# Substitutions in a minibinder against a DjlA N-terminal domain protein

The starting design was an 86-residue helical minibinder that could not be placed with confidence on its target, a bacterial co-chaperone DjlA N-terminal domain-containing protein. All structures and binding changes here came from computational prediction, not from experiment.

Target sequence: MFLNFLQTDEEKVAFIKMAIIVAIANVEDDNEEKNEKKSESFSRNKDWKMSSFEKAIINGFMKELELSSYEISTDEFNKIIDELSPVLSKLTRLSEEERRLEIIEKLIEDGISWDEIGDITPKSSRSMMIELISVALVDNDYAPFEKVVIKSIANKLKIDSDELEEMENFVRSMKEIYKTGLEIVNN

Starting binder sequence: MDEEEEEEELFDNLMKFFVRWFFLDRAKQLPEDQQEEFLDLWASSSGDLDALLEFFAKHLGDDFRERFEKALEYFQKFFKKKFLNR

A model of the two together, with the target as the first chain:
């Protein structure tokens, strides 16, 4: 885990918030459409909640960062979602995808205290990004909104597209090495 | 910083990265109720390797520890060769 390079409590808290946004972006729309009235408000609690699995991953990060006394709350993100959803629902020219992207951008901009973390070192920025990519790729693929989240966070961390691609290739290479090791052992 | 100390820190970080991937990948293949049991254990144990290996041996087979140790040995050799001892 590369989280040992994070220097300040503000950086550690910001990373946890970034990981939460990646986790809630990993939620696929379920195949249940009976909640269309809730979809009209766009405030779908299923779509924006962390699962128990995702909560456990985030708690593992908090333990590694020695934040065991710091509780993760999604209340800030739910507040942003609840404030934006009625406004976006009134913009009938926007698709559901466009509304979701607008919420994601607002979570990144307003949900993370970028001004409190100050100047992040390149080492800390890259450490955060590698770990976030690893969370997003845990299922062997990016969900569509996970890719948007990762790119948006990379922009805030001042990681250009070439660097981001190198980090993605590194994480994918780690997964391929793991798979190769399993194949060797199983044969 | 000493070059050897940087290589050791990189190797340790890569080993922790591998262990996380290995257990999360295995846990996803479990039934949902066993996934919940794993997640509770993961949160409470905070990296107690023996507890996690015992859990997976219970659910995936008594040879799971041996399989993990072989995979880890392969990974360590590959990383030392690829990234540290070129």
């Amino acid at each position: 885990m590369f989280l040992n390079f994070l220097q300040t409590d503000e950086e550690k808290v910001a990373f946890i918030k970034m990981a939460i946004i990646v986790a809630i972006a990993n939620v696929e729309d379920d195949n249940e459409e009976k909640n269309e009235k809730k979809s009209e408000s766009f405030s779908r609690n299923k779509d924006w909640k962390m699962s128990s699995f995702e909560k456990a991953i985030i708690n593992g990060f908090m333990k590694e960062l020695e934040l065991s006394s710091y509780e993760i709350s999604t209340d800030e993100f739910n507040k942003i979602i609840d404030e934006l959803s009625p406004v976006l629902s009134k913009l009938t020219r926007l698709s559901e995808e466009e509304r979701r992207l607008e919420i994601i951008e607002k979570l990144i901009e307003d949900g993370i205290s970028w001004d409190e973390i100050g100047d992040i070192t390149p080492k800390s920025s890259r450490s955060m990004m590698i770990e976030l990519i690893s969370v997003a790729l845990v299922d062997n693929d990016y969900a569509p909104f996970e890719k948007v989240v990762i790119k948006s966070i990379a922009n805030k961390l001042k990681i250009d597209s070439d660097e981001l691609e190198e980090m993605e290739n590194f994480v994918r290479s780690m997964k391929e090495i793991y798979k190769t090791g399993l194949e060797i052992v199983n044969n | 910083m000493d070059e050897e100390e940087e290589e050791e820190e990189l190797f340790d970080n890569l080993m922790k990265f591998f262990v996380r991937w290995f257990f999360l990948d295995r846990a996803k293949q479990l039934p949902e109720d066993q996934q919940e049991e794993f997640l509770d254990l993961w949160a409470s144990s905070s990296g107690d390797l023996d507890a996690l290996l015992e859990f997976f041996a219970k659910h995936l087979g008594d040879d799971f520890r041996e399989r993990f140790e072989k995979a880890l040995e392969y990974f360590q050799k590959f990383f030392k060769k690829k990234f540290l001892n070129r």

Each mutant was made from the baseline, the best design up to that point, and compared with it. Substitutions always refer to the binder.

## F17Q/D25T/A43V/K70R

With F17Q and D25T in helix 1, A43V in helix 2 and K70R in helix 4, computed binding stayed about level. Neither design had a reliable placement, so the result said little about these positions. The starting design remained the baseline.

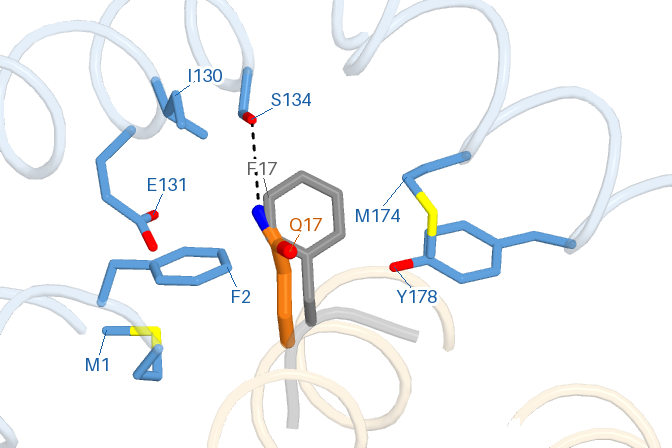
F17Q near target F2, S134 and M174, with the old side chain gray, the new one orange and target residues blue, as in all close-ups. Dashes in these pictures mark polar contacts in a single prediction; the text follows the consensus of the predictions, so the two can differ.

## R20L/W21P

Computed binding went down with R20L/W21P, both in helix 1. There was still no dependable pose to interpret, although proline, lacking a backbone NH, may have disrupted the helix. The pair was dropped.

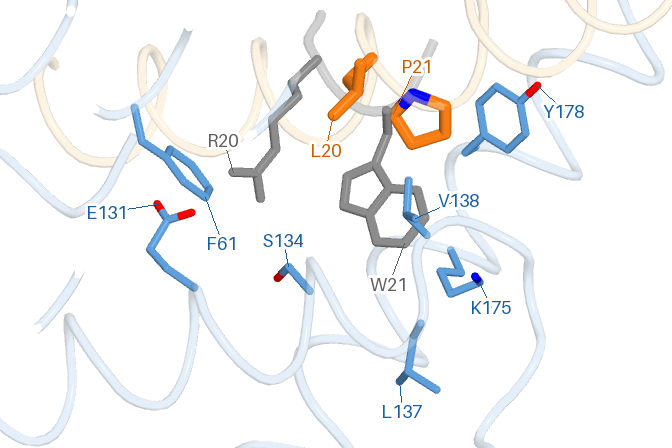
R20L and W21P near target F61, E131, S134 and Y178.

## R67E/Y74F

R67E/Y74F, in helix 4, sent computed binding up and became the baseline. The binder now had a defined position, with its F74 against target T180, G181 and I184, while its E67 made no consistent contact. Removing the tyrosine hydroxyl plausibly suited that largely nonpolar patch, but the charge reversal could also have contributed.

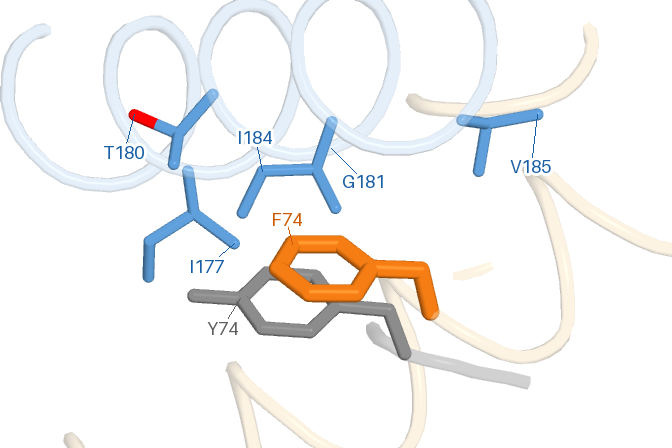
Y74F beside target T180, G181 and I184.

## W21F

W21F alone brought computed binding down. From helix 1, the tryptophan had rested against target M174, K175 and Y178, with a backbone hydrogen bond to Y178. With phenylalanine, the placement became uncertain again. A smaller aromatic ring was apparently no substitute for the indole, and W21 stayed.

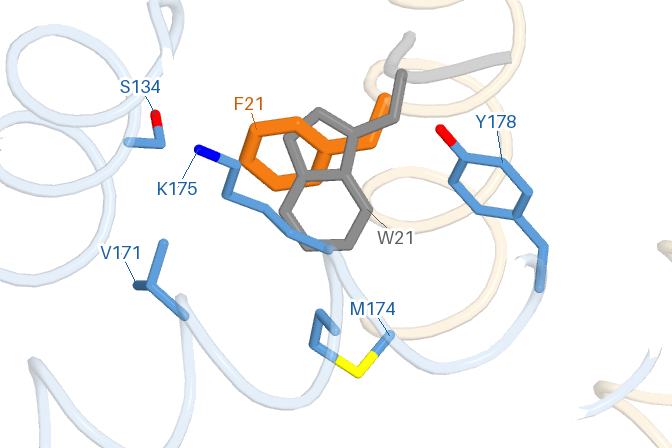
W21F beside target M174, K175 and Y178.

## K16F/R20K/L24K/F79M

Computed binding went down sharply with K16F/R20K/L24K in helix 1 and F79M in helix 4, and the mutant was discarded. It no longer docked convincingly. In the baseline, binder K16 had formed a salt bridge with target E64, while binder R20 lay against target F61, paired with E131 and hydrogen-bonded to S134. Binder L24 had covered target F53 and I57, and binder F79 had only grazed target I177.

Phenylalanine cannot form a salt bridge, lysine offers fewer hydrogen-bonding options than arginine, and a charge at position 24 would face a hydrophobic patch. Any of these could have contributed.

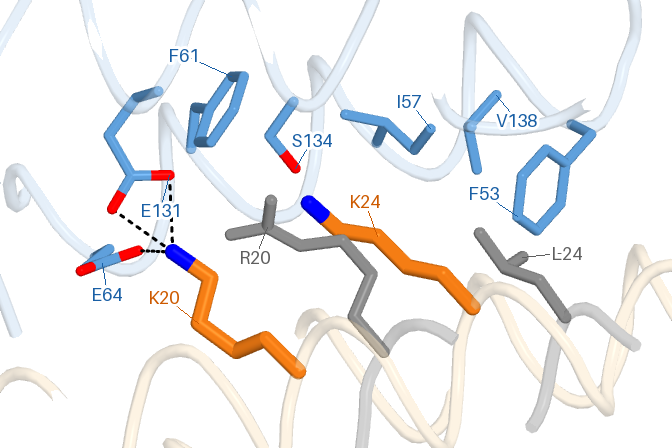
R20K and L24K near target F53, I57, F61, E131 and S134.

## A71L/F78H

With A71L/F78H in helix 4, computed binding went up by a large margin, giving a new baseline. The alanine had scarcely reached target L182 and V185, whereas the leucine lay against target Y178 and G181. The old F78 had contacted target I177, but the histidine found no regular partner.

Helix 1 also engaged further, with binder F18 meeting target I177, D25 meeting target Y178 and R26 hydrogen-bonding to target N186. Binder F75 lost target I177 and Y178. Leucine filling the space beside a glycine is an attractive explanation, though neither substitution was tested alone.

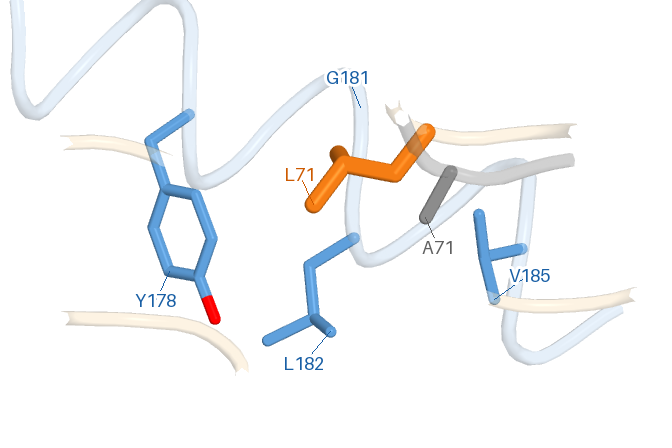
A71L among target Y178, G181, L182 and V185.

## F18I

F18I, in helix 1, left computed binding essentially unchanged and was not kept. Isoleucine held the contact with target Y178 but lost I177, while binder R20 gained contact with target F61. An aromatic ring seemed dispensable here.

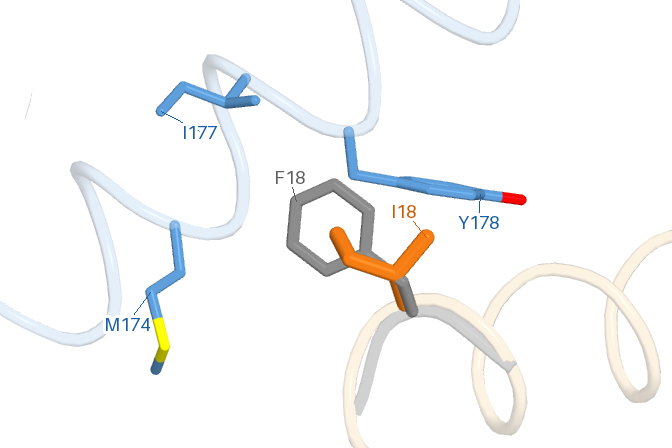
F18I beside target I177 and Y178.

## E9D/L24M

Computed binding went down with the helix 1 pair E9D/L24M, so the baseline stood. Binder E9 had hydrogen-bonded to target N4 and leaned on F5, and the shorter aspartate held neither. Methionine at 24 covered target F53 and I57, as leucine had. Other contacts shifted both ways, with binder L71 trading target Y178 for V185. The shortened acid was the more obvious suspect, but the pair could not establish that.

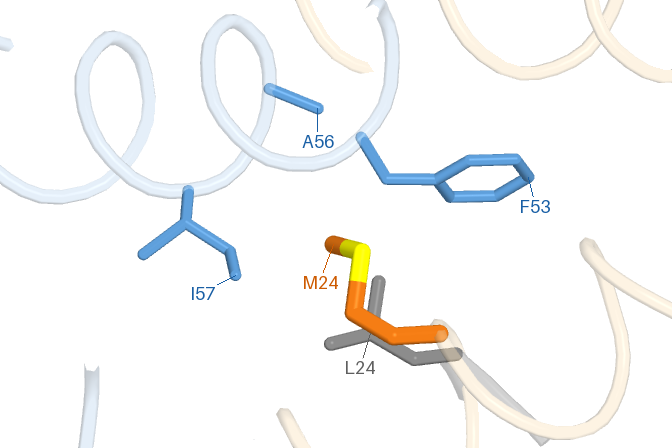
L24M beside target F53, A56 and I57.

## L14I/F17I/S46P/G47D

L14I/F17I in helix 1, together with the loop substitutions S46P/G47D, took computed binding up, and all were carried forward. Binder I14 kept the leucine's contacts with target F2, F170 and M174. Binder I17 retained target F2 and S134 but gave up the phenylalanine's contacts with I130, E131 and M174. Meanwhile, binder W21 gained contact with target S134, including a hydrogen bond to its backbone.

In the loop, proline met target K63 where serine had had no lasting partner, and aspartate lost the glycine's backbone hydrogen bond to that lysine. A smaller residue at 17 may have let W21 settle in, or proline may have stiffened the loop. Their shares could not be separated.

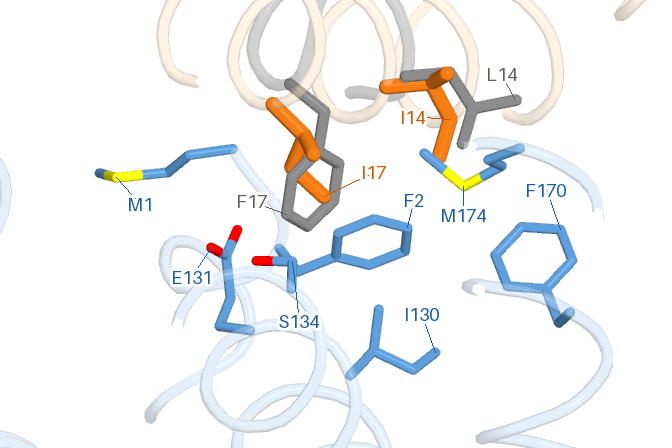
L14I and F17I near target F2, S134, F170 and M174.

## L10W/W21L

L10W/W21L, in helix 1, drove computed binding far down and was not retained. The new tryptophan at 10 extended its reach from target F2 to F5 and I130. Leucine at 21, however, kept only target V138 and K175, losing S134, V171, M174, Y178 and the hydrogen bonds. Given the W21F result, losing the indole was the likely cause, although the added bulk at 10 may also have hurt.

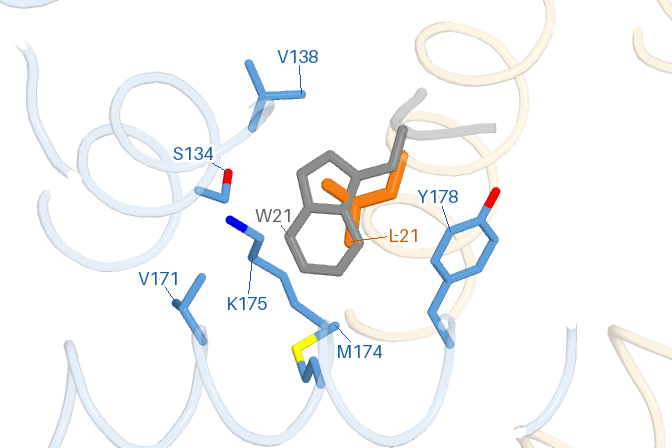
W21L among target S134, V138, M174, K175 and Y178.

## E67Q/F75A

Computed binding hardly moved with E67Q/F75A in helix 4, and the baseline was unchanged. Glutamine touched target V185 just as glutamate did by this stage. Alanine gave up the phenylalanine's contacts with target M174, I177 and Y178, but binder F18 picked up M174 and I177. That overlap may explain why removing a whole ring was tolerated.

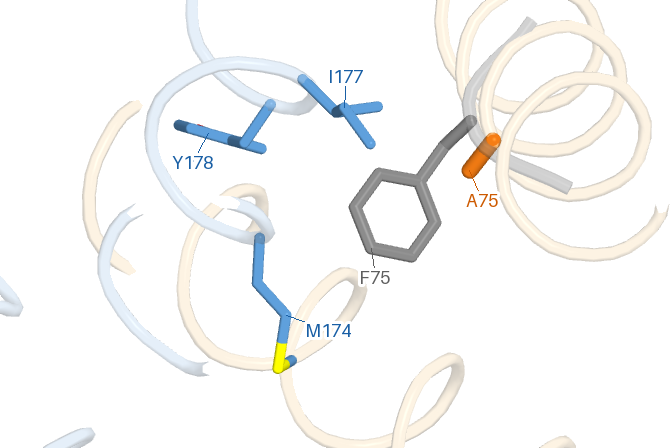
F75A beside target M174, I177 and Y178.

## N13D

N13D, in helix 1, made no appreciable difference to computed binding and was set aside. Like asparagine, aspartate lay against target M1 and F2 and hydrogen-bonded to the M1 backbone. Binder E9 lost target N4 and F5 without evident cost, which weakened the idea that those contacts explained the E9D/L24M result.

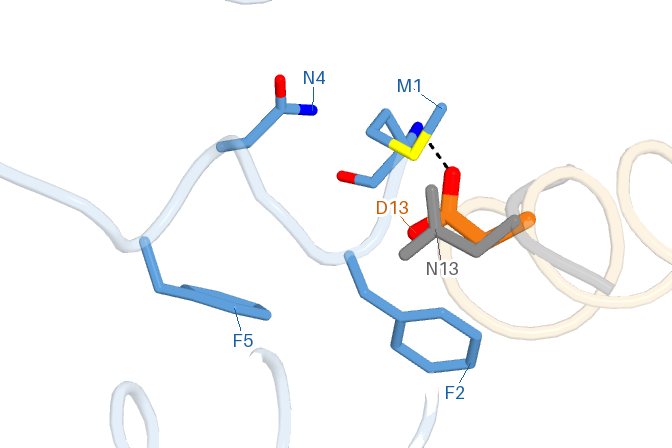
N13D beside target M1 and F2.

## L24M

With L24M on its own, computed binding went up, and this mutant became the baseline. From helix 1, methionine contacted the same target residues as leucine: F53, I57 and V138. Elsewhere, binder L39 gained target A56 and binder P46 gained target G60 and E64, while a few contacts were lost, including binder I14 with target F170.

The flexible, unbranched side chain may have let helix 2 and the loop seat better, though the contacts did not settle this. The earlier decline with E9D/L24M could have reflected either E9D or the different baseline.

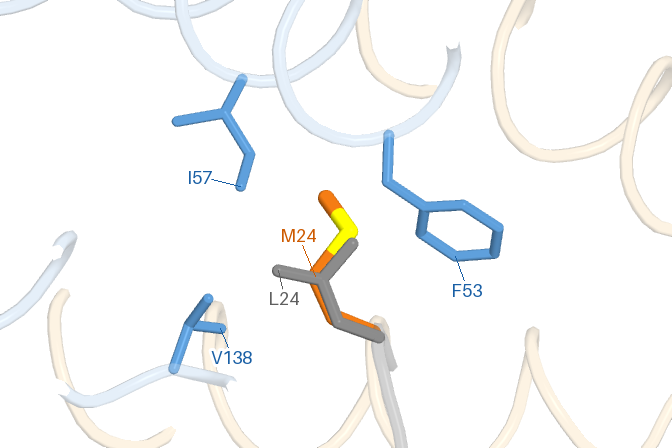
L24M against target F53, I57 and V138.

## W42Y/A43G

W42Y/A43G, in helix 2, held computed binding roughly steady and was not adopted. Tyrosine rested on target A56 as tryptophan had, and glycine, like alanine, only brushed target A56, N59, G60 and K63. The salt bridge between binder K16 and target E64 disappeared while one appeared between binder E6 and target K123. This part of the interface seemed to tolerate smaller side chains.

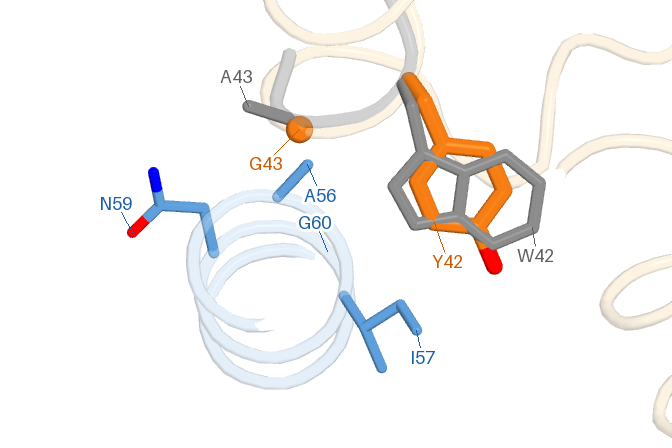
W42Y and A43G near target A56, N59 and G60.

## N13D/Q34K

Computed binding was about the same with N13D in helix 1 and Q34K in helix 2, so neither was kept. The aspartate hydrogen-bonded to the backbone of target F2 as well as M1, with no evident benefit. Neither glutamine nor lysine at 34 engaged the target consistently.

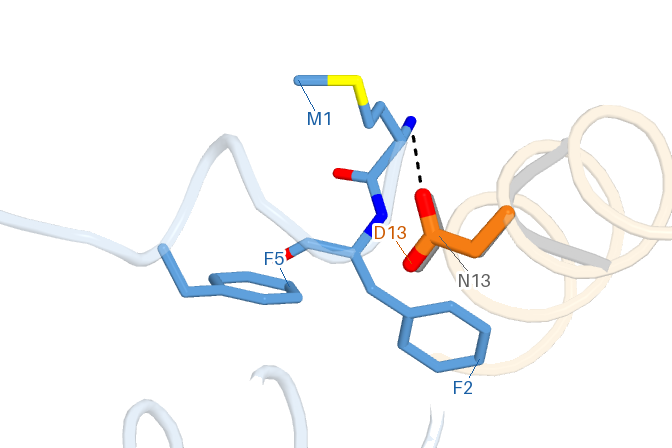
N13D near target M1, F2 and F5.

## P46R/E67N

P46R in the loop and E67N in helix 4 sent computed binding down, leaving the baseline in place. Proline had fitted against target G60, K63 and E64, whereas arginine only skimmed K63. Asparagine at 67 still touched target V185, but binder L39, F75 and H78 each lost a contact. Replacing a compact, rigid residue with a flexible cation beside a lysine was a plausible cause, though E67N could not be excluded.

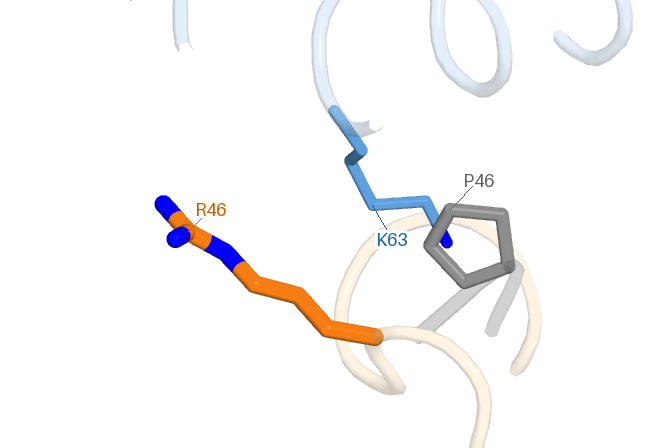
P46R near target K63, with the old binder laid onto the new pose.

## The best design

The best design was the L24M single mutant, which differed from the start by L14I/F17I/L24M/S46P/G47D/R67E/A71L/Y74F/F78H. Its computed binding was far above that of the starting design, and its interface was predicted with confidence.

Final binder sequence: MDEEEEEEELFDNIMKIFVRWFFMDRAKQLPEDQQEEFLDLWASSPDDLDALLEFFAKHLGDDFREEFEKLLEFFQKHFKKKFLNR

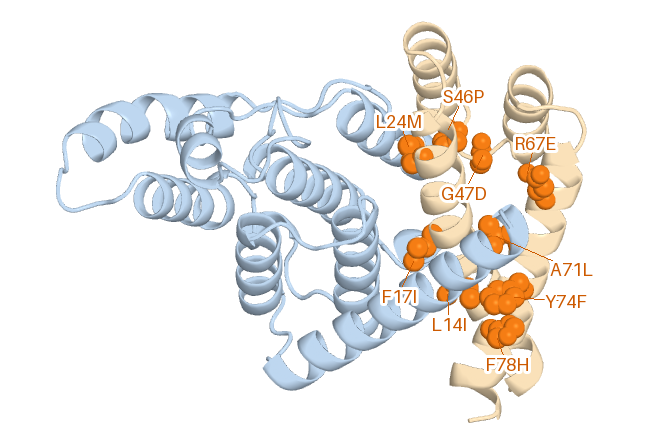
The whole final complex, with the target pale blue, the binder pale orange and side chains that differ from the start shown as orange spheres.

## What this target wants from a binder

The predictions favored a largely hydrophobic interface built around binder helix 1. The clearest preference was for tryptophan at 21, contacting target S134, V138, V171, M174, K175 and Y178 and hydrogen-bonding to the S134 backbone. Methionine at 24, against target F53, I57 and V138, was preferred to leucine when tested alone. The best design also had isoleucines at 14 and 17 against target F2, and salt bridges from binder K16, R20 and K28 to target E64, E131 and D139, respectively, although none of these was tested alone.

Helix 4 covered the target's C-terminal helix, where the favored designs placed leucine at 71 and phenylalanine at 74, both against target G181. In the loop, they had proline at 46 against target G60, K63 and E64. Each arrived with other substitutions, so these preferences were less certain. Binder positions 13, 18, 34, 42, 43 and 75 tolerated the alternatives tried once a pose was established.

Above all, the predictions argued against replacing W21. More tentatively, they disfavored lysine at 24, arginine at 46 and changes to the charged pair K16 and R20. Extra contacts alone did not guarantee better computed binding.